Client: The target is the bacterial endoribonuclease YoeB.

Target sequence: MKVQFASRGWEDYLAWQRDRQMLKRVNTLIEDIRRNGHQGIGKPEQLRGNWSGFWSRRIDQEHRLVYRIVDDTVQIAQCRYHYE

Starting minibinder sequence: MSEEDEKLAEESAALGMRLLKIMEPEDPEETMRAIALELVRAHFAGVKISLRNGGPVMEVDEGGSPLAEYDEDRAERVAERVVRMYRKLAELLR

Modelled complex:
């Protein structure tokens, strides 16, 4: 499964490059999504409202990975802070 | 540096410059340092990063993983070369 980054998702991902522990957490979730889809670690949650069609995984208390799966591609919308 | 590492640095600098144009960051050199490290690290981990539809796409090669261990010293040397190439190019375009 490919991983595609939206603009915010890529900026967030790069912001983690100097934080090896956080980068490892983010990459662990990305790998889990690639392998298991919407069923896996990080308390997968289907989002509603303006985020309908997207899912979240918990990186830690403050940060979430927001994504969706379309045509065998994981699309990362954001991976820093909480979604609104 | 091996010829293979030099080629990786050149390819990473070229892709990084394209990413900078899309991102238009406030601090381009700081952003390029992060891009360089990620592009080089991904390569050694068996992960290919490319641009498609105006955005970065990550593809994991068979046997690769974004969590794979790799030669960190080699990756840092190549990433440093990428940043030096970027600085030289940025100076020439001024």
């Amino acid at each position: 499964m490919k991983v595609q980054f939206a603009s915010r998702g890529w900026e967030d991902y790069l912001a983690w490059q100097r934080d090896r522990q956080m980068l490892k957490r983010v990459n662990t979730l990305i790998e889990d999504i690639r392998r298991n889809g919407h069923q896996g670690i990080g308390k997968p949650e289907q989002l509603r409202g303006n985020w309908s069609g997207f899912w979240s995984r918990r990186i830690d208390q403050e940060h979430r990975l927001v994504y969706r799966i379309v045509d065998d591609t994981v699309q990362i919308a954001q991976c820093r802070y909480h979604y609104e | 540096m091996s010829e293979e590492d030099e080629k990786l640095a050149e390819e990473s600098a070229a892709l990084g410059m394209r990413l900078l144009k899309i991102m238009e960051p406030e601090d381009p050199e700081e952003t390029m340092r992060a891009i360089a490290l990620e592009l080089v690290r991904a390569h050694f981990a068996g992960v290919k990063i490319s641009l498609r539809n105006g955005g970065p796409v990550m593809e994991v090669d068979e046997g690769g993983s974004p969590l794979a261990e790799y030669d960190e010293d080699r990756a840092e040397r190549v990433a440093e070369r990428v940043v030096r190439m970027y600085r030289k190019l940025a100076e020439l375009l001024r």

Consultant: Every structure here, and every gain, loss or tie in binding, is computed rather than measured.

Client: Would P56F leave the binder binding the target any differently from the starting design?

Consultant: Yes, far more weakly, by prediction. The binder's Pro56, on strand 2, forms a backbone hydrogen bond with the target's Phe5 and rests against Phe5 and Trp10. With phenylalanine there, no reliable bound arrangement emerges. Its large ring probably cannot fit where the compact proline does. The starting design remains the incumbent, our best so far.

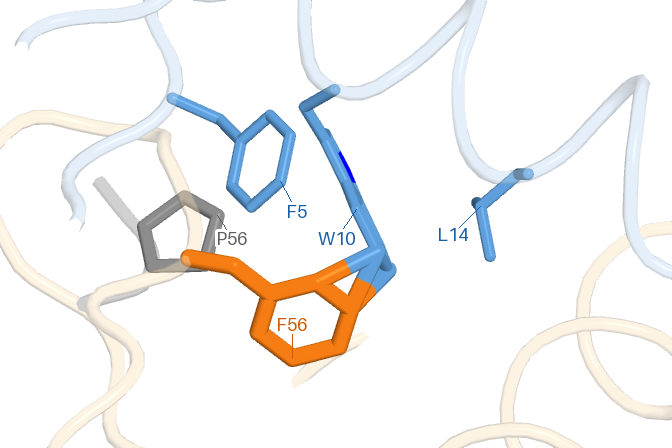
P56F beside target Phe5, Trp10 and Leu14, with the old side chain gray, the new one orange and target residues blue. Throughout, dashed lines are the polar contacts of just the one model drawn; some don't hold up in repeat predictions, and the text doesn't count them.

Client: Hypothetically, would M23R make this binder worse at binding or better?

Consultant: Much worse, as modelled. Met23, on binder helix 1, lies against the target's Trp10 and Leu14, while the arginine variant cannot be placed with confidence. A charged group is likely costly to bury against those nonpolar side chains. Met23 stays.

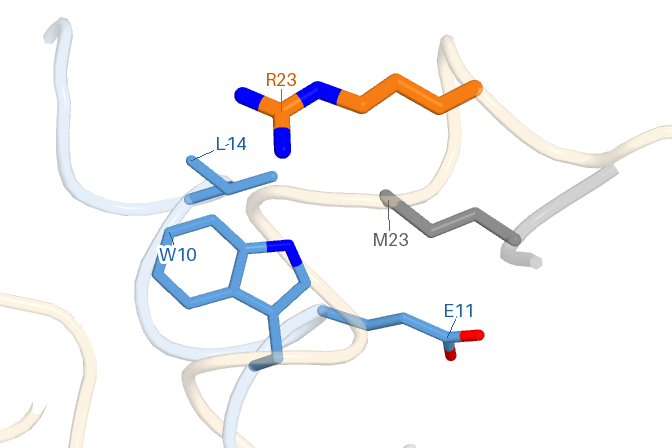
M23R overlaid on the earlier design's pose, with target Trp10, Glu11 and Leu14.

Client: True or false: the V60F variant binds less tightly than the incumbent.

Consultant: False; it is predicted to bind more tightly. Val60, on binder strand 2, touches the target's Arg34, and phenylalanine reaches Val3 as well. Binder Met58 also gains packing against target Val3, and binder Leu67 against target Glu31, though the salt bridge from binder Glu30 to target Arg18 disappears. The ring seems to fill space that valine leaves open. V60F is carried forward.

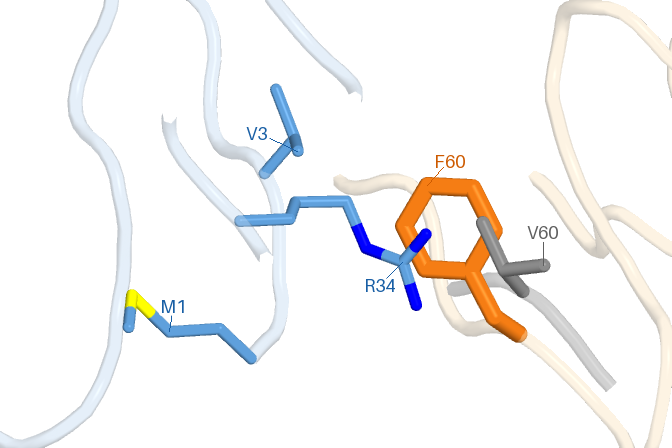
V60F with target Met1, Val3 and Arg34.

Client: How would you classify binding after P56A: increased, decreased or unchanged?

Consultant: Decreased, in the prediction. Alanine keeps the binder's backbone hydrogen bond to target Phe5 and still touches Trp10, but loses proline's packing against Phe5. Binder Met23 and Val57 also let go of target Trp10 and Lys2, respectively. The Glu30 salt bridge returns and binder Glu38 meets target Leu14, apparently too little to repay the lost packing. The incumbent stands.

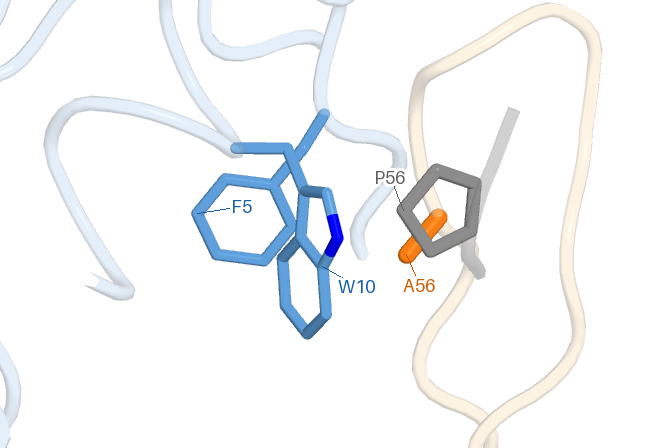
P56A with target Phe5 and Trp10.

Client: Quick question: does P56F improve binding now that the binder carries Phe60?

Consultant: No, predicted binding is far worse. This time there is a bound model, in which Phe56 keeps proline's backbone bond to target Phe5 and its contacts with Phe5 and Trp10. Binder Pro66 even gains a contact with target Glu31, so the contacts don't explain the drop. Since alanine also loses, proline's particular shape or backbone rigidity may matter. Pro56 stays.

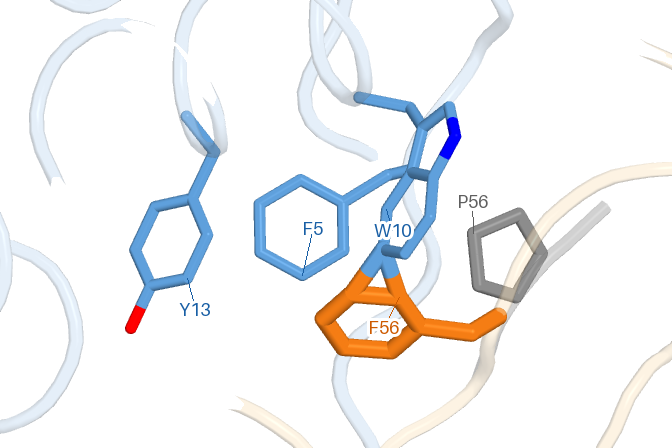
P56F with target Phe5, Trp10 and Tyr13.

Client: Compare the G55K variant with the incumbent: which binds more tightly?

Consultant: The G55K variant, as computed. Gly55, on binder strand 2, only grazes the target's Phe5, whereas lysine lies against Gln4. No salt bridge appears, so the benefit plausibly comes from the long side chain's packing, or from a strand made steadier by losing a flexible glycine. G55K joins V60F in the incumbent.

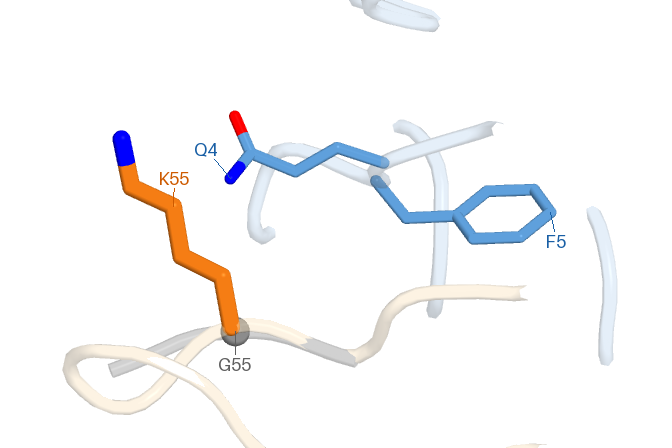
G55K with target Gln4 and Phe5.

Client: Would I35Y make any difference to binding?

Consultant: Yes, it is expected to weaken it greatly. Ile35, on binder helix 2, sits against the target's Leu14. Tyrosine touches both Leu14 and Trp10, but other contacts shift: binder Met23 leaves target Leu14 and picks up Ser7, and binder Met58 loses its packing against target Val3. The bulky ring may gain its extra contact by disturbing the surrounding fit. Ile35 is kept.

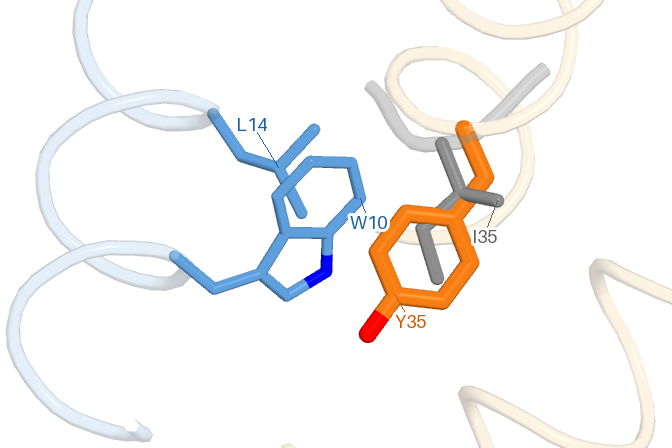
I35Y with target Trp10 and Leu14.

Client: Would E38K make the binder worse or better?

Consultant: Far worse, by prediction. Glu38, on binder helix 2, contacts the target's Trp10, Tyr13 and Gln17 and hydrogen bonds to Gln17. Lysine yields no convincing complex. A long, positively charged side chain may be hard to accommodate here, and it cannot accept a hydrogen bond as glutamate can. The incumbent is unchanged.

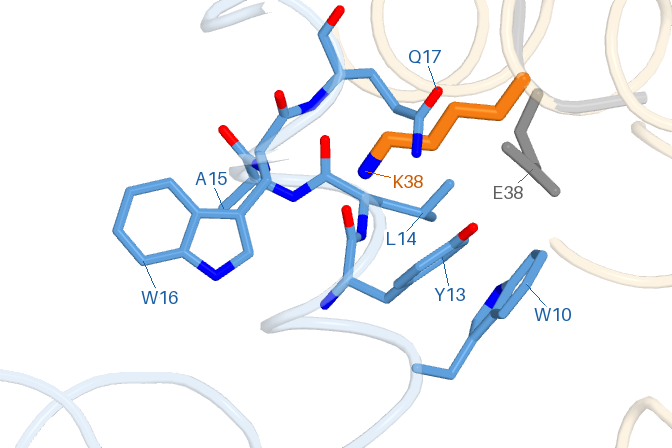
E38K overlaid on the earlier design's pose, with target residues including Trp10, Tyr13, Leu14 and Gln17.

Client: True or false: the R33E variant binds less tightly than the incumbent.

Consultant: True, and by a wide predicted margin. Arg33, on binder helix 2, is close to the target's Arg18, so reversing its charge might seem to turn repulsion into attraction. Yet the variant has no dependable bound structure, which that contact doesn't explain. Arg33 stays.

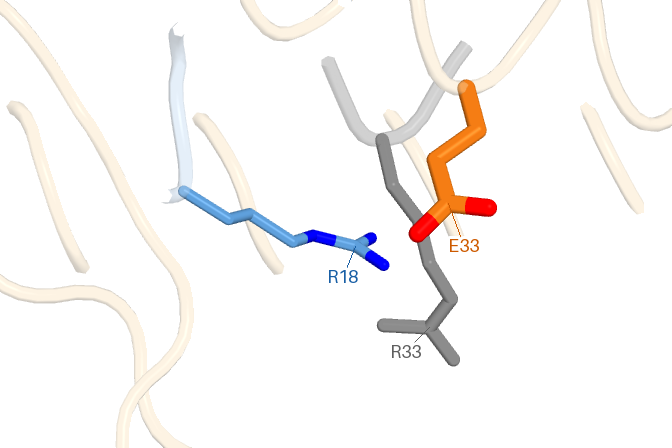
R33E overlaid on the earlier design's pose, with target Arg18.

Client: Is binding increased, decreased or unchanged by E72H?

Consultant: Sharply decreased, as modelled. Glu72, on binder helix 3, forms a salt bridge with the target's Arg20. With histidine, the binder's placement becomes uncertain. Histidine is mostly uncharged at neutral pH, so losing the charge pair is the likely cause. The incumbent keeps Glu72.

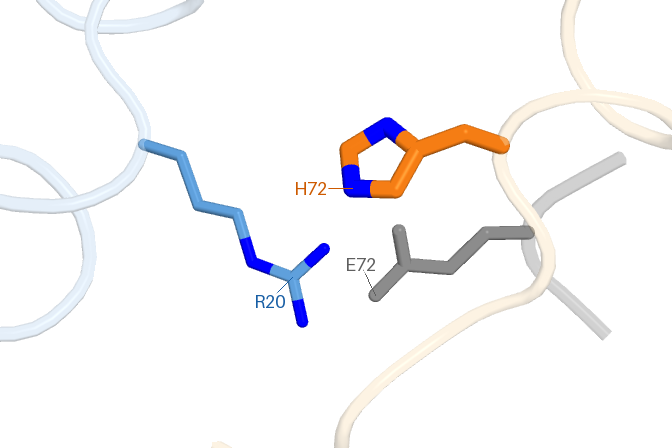
E72H with target Arg20.

Client: Does E38D make the binder bind better?

Consultant: No, it is predicted to bind much worse. Aspartate keeps the charge of binder Glu38, but no trustworthy complex results. Being one carbon shorter, it may miss the hydrogen bond to target Gln17 while still holding a charge near the rings of Trp10 and Tyr13. This replacement is dropped.

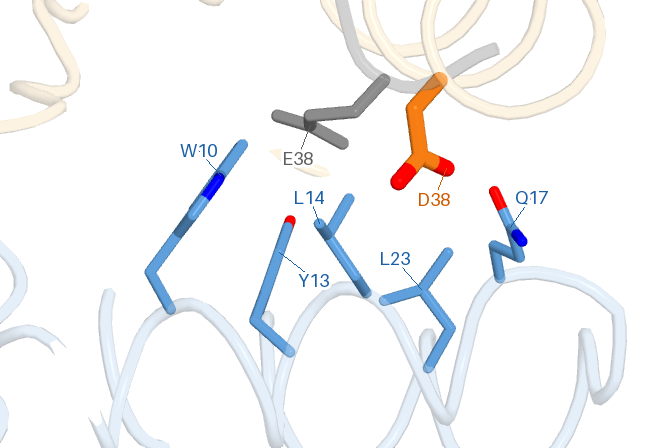
E38D with target Trp10, Tyr13, Leu14, Gln17 and Leu23.

Client: Which binds more tightly, the R33D variant or the incumbent?

Consultant: The incumbent, by a large computed margin, so it stays. Like glutamate, aspartate removes the binder's positive charge near target Arg18, and again no clear binding mode emerges. The contacts offer no reason. Perhaps Arg33 supports the binder's own structure in a way neither acid can.

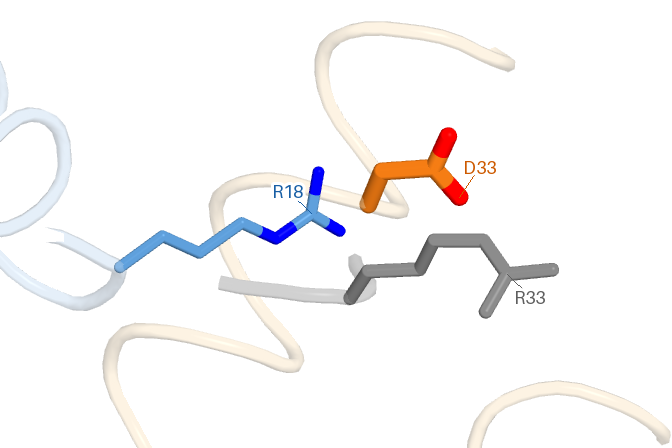
R33D overlaid on the earlier design's pose, with target Arg18.

Client: Would E59D leave binding any different?

Consultant: Yes, far weaker in the prediction. Glu59, on binder strand 2, lies along the target's Lys2, and the aspartate variant finds no assured position on the target. Aspartate has less reach and generally suits strands poorly, so it may unsettle the segment that pairs with the target's backbone. Glu59 remains.

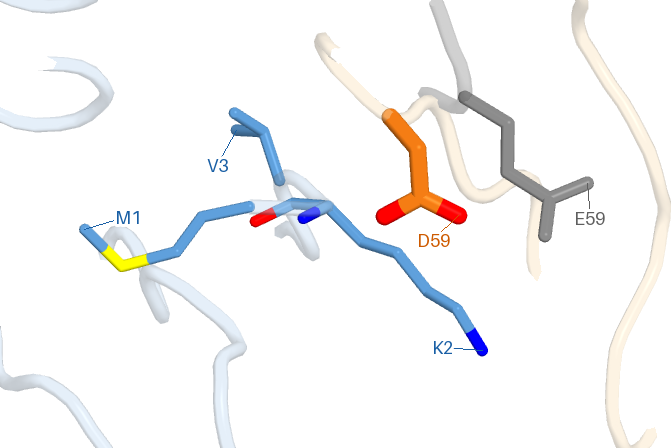
E59D overlaid on the earlier design's pose, with target Met1, Lys2 and Val3.

Client: Hypothetically, is I35K a step toward worse binding or better?

Consultant: Much worse, as computed. Binder Ile35 offers a nonpolar partner to target Leu14, and with lysine the complex cannot be modelled reliably. Burying a charge there is probably unfavorable. Together with the tyrosine result, this suggests a site suited to a modestly sized hydrophobic side chain. The incumbent holds.

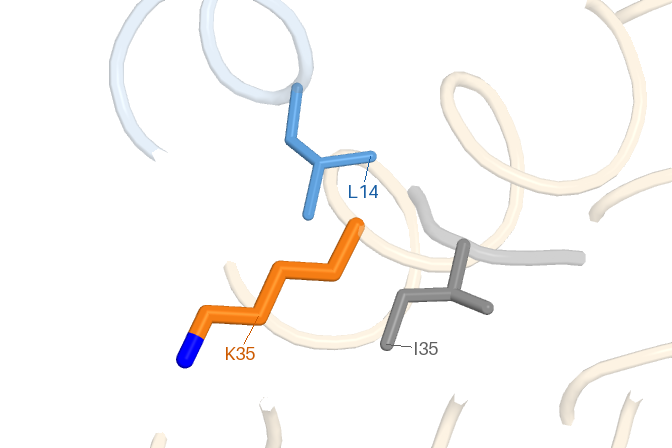
I35K overlaid on the earlier design's pose, with target Leu14.

Client: True or false: the E38A variant binds less tightly than the incumbent.

Consultant: False; the prediction is tighter binding. Alanine gives up glutamate's contacts with target Trp10 and Tyr13 but still touches Gln17, now hydrogen bonding to it through the binder's backbone. Binder Arg41 shifts its packing from target Arg20 to Leu23, binder Ile49 reaches target Trp10, and binder Pro66 meets target Glu31.

A small, neutral residue may let the surfaces settle together without burying a charge. That would also fit the losses with lysine and aspartate, if glutamate partly offsets its charge through its hydrogen bond. E38A is carried forward with V60F and G55K.

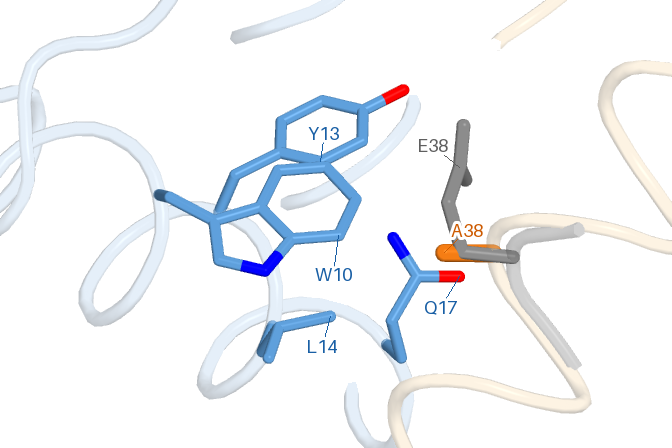
E38A with target Trp10, Tyr13, Leu14 and Gln17.

Client: Classify the effect of S65N on binding: increased, decreased or unchanged?

Consultant: Essentially unchanged, as modelled. Ser65, in a binder loop, only brushes the target's Glu31 and Arg34. Asparagine makes fuller contact with Glu31, but exchanging one small polar side chain for another here seems to add little. The incumbent keeps serine.

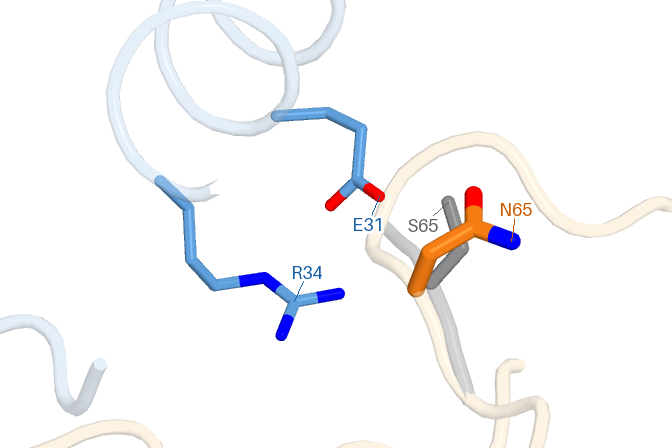
S65N with target Glu31 and Arg34.

Client: Quick question: does E59L improve binding?

Consultant: No, predicted binding stays about the same. Leucine rests against target Lys2 just as binder Glu59 does. Binder Ala38 and Leu67 gain contacts with target Tyr13 and Ile30, respectively, while binder Gly64 loses its backbone hydrogen bond to target Arg34 and binder Pro66 leaves target Asn27 and Glu31. Since leucine is tolerated and aspartate is not, packing and strand preference seem to matter more here than charge. The incumbent stays.

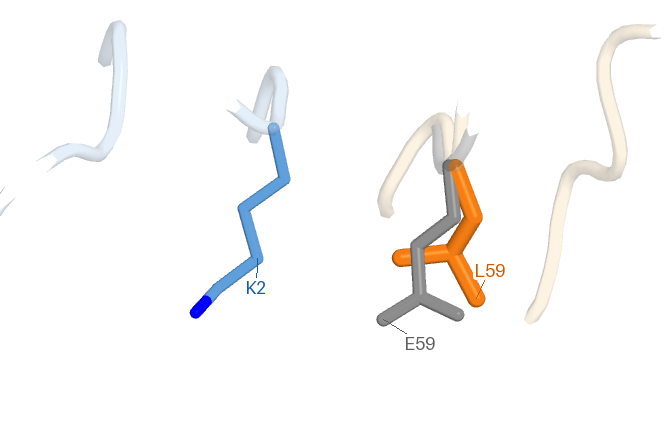
E59L with target Lys2.

Client: Which design comes out best overall?

Consultant: The one carrying G55K+V60F+E38A. It is predicted to bind far better than the starting design, and its interface is modelled with confidence.

Final sequence: MSEEDEKLAEESAALGMRLLKIMEPEDPEETMRAIALALVRAHFAGVKISLRNGKPVMEFDEGGSPLAEYDEDRAERVAERVVRMYRKLAELLR

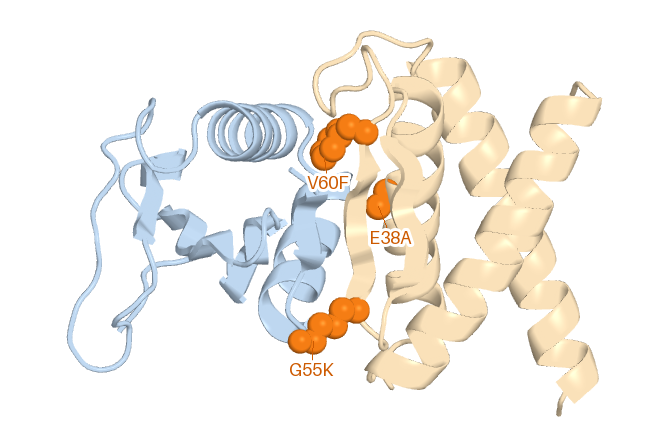
The final complex, with the target pale blue, the binder pale orange and the side chains from G55K+V60F+E38A as orange spheres.

Client: So what does this target want from a binder?

Consultant: The predictions favor a strand that pairs with the target's, through backbone bonds from binder Pro56 to target Phe5 and from binder Met58 to target Val3. Along that binder strand they favor proline at 56 over alanine or phenylalanine, lysine over glycine at 55, and an aromatic ring at 60 spanning target Val3 and Arg34. Binder position 59 accepts glutamate or leucine, but not aspartate.

Against the target's helical Trp10 and Leu14, they favor nonpolar cover, supplied by binder Leu19, Met23, Ala34, Ile35 and Ile49, with a small, neutral residue at 38 beside target Gln17. Binder position 72 does better with an acid to pair with target Arg20. The binder's loop residues Pro66 and Leu67 cover target Asn27, Thr28 and Glu31, while serine and asparagine serve equally at binder position 65.

The predictions argue against a positive charge at binder position 23 or 35, a bulky ring at 35 or 56, and charged side chains at 38, especially lysine and aspartate. They also disfavor an acid in place of binder Arg33, however inviting the target's nearby Arg18 makes it look.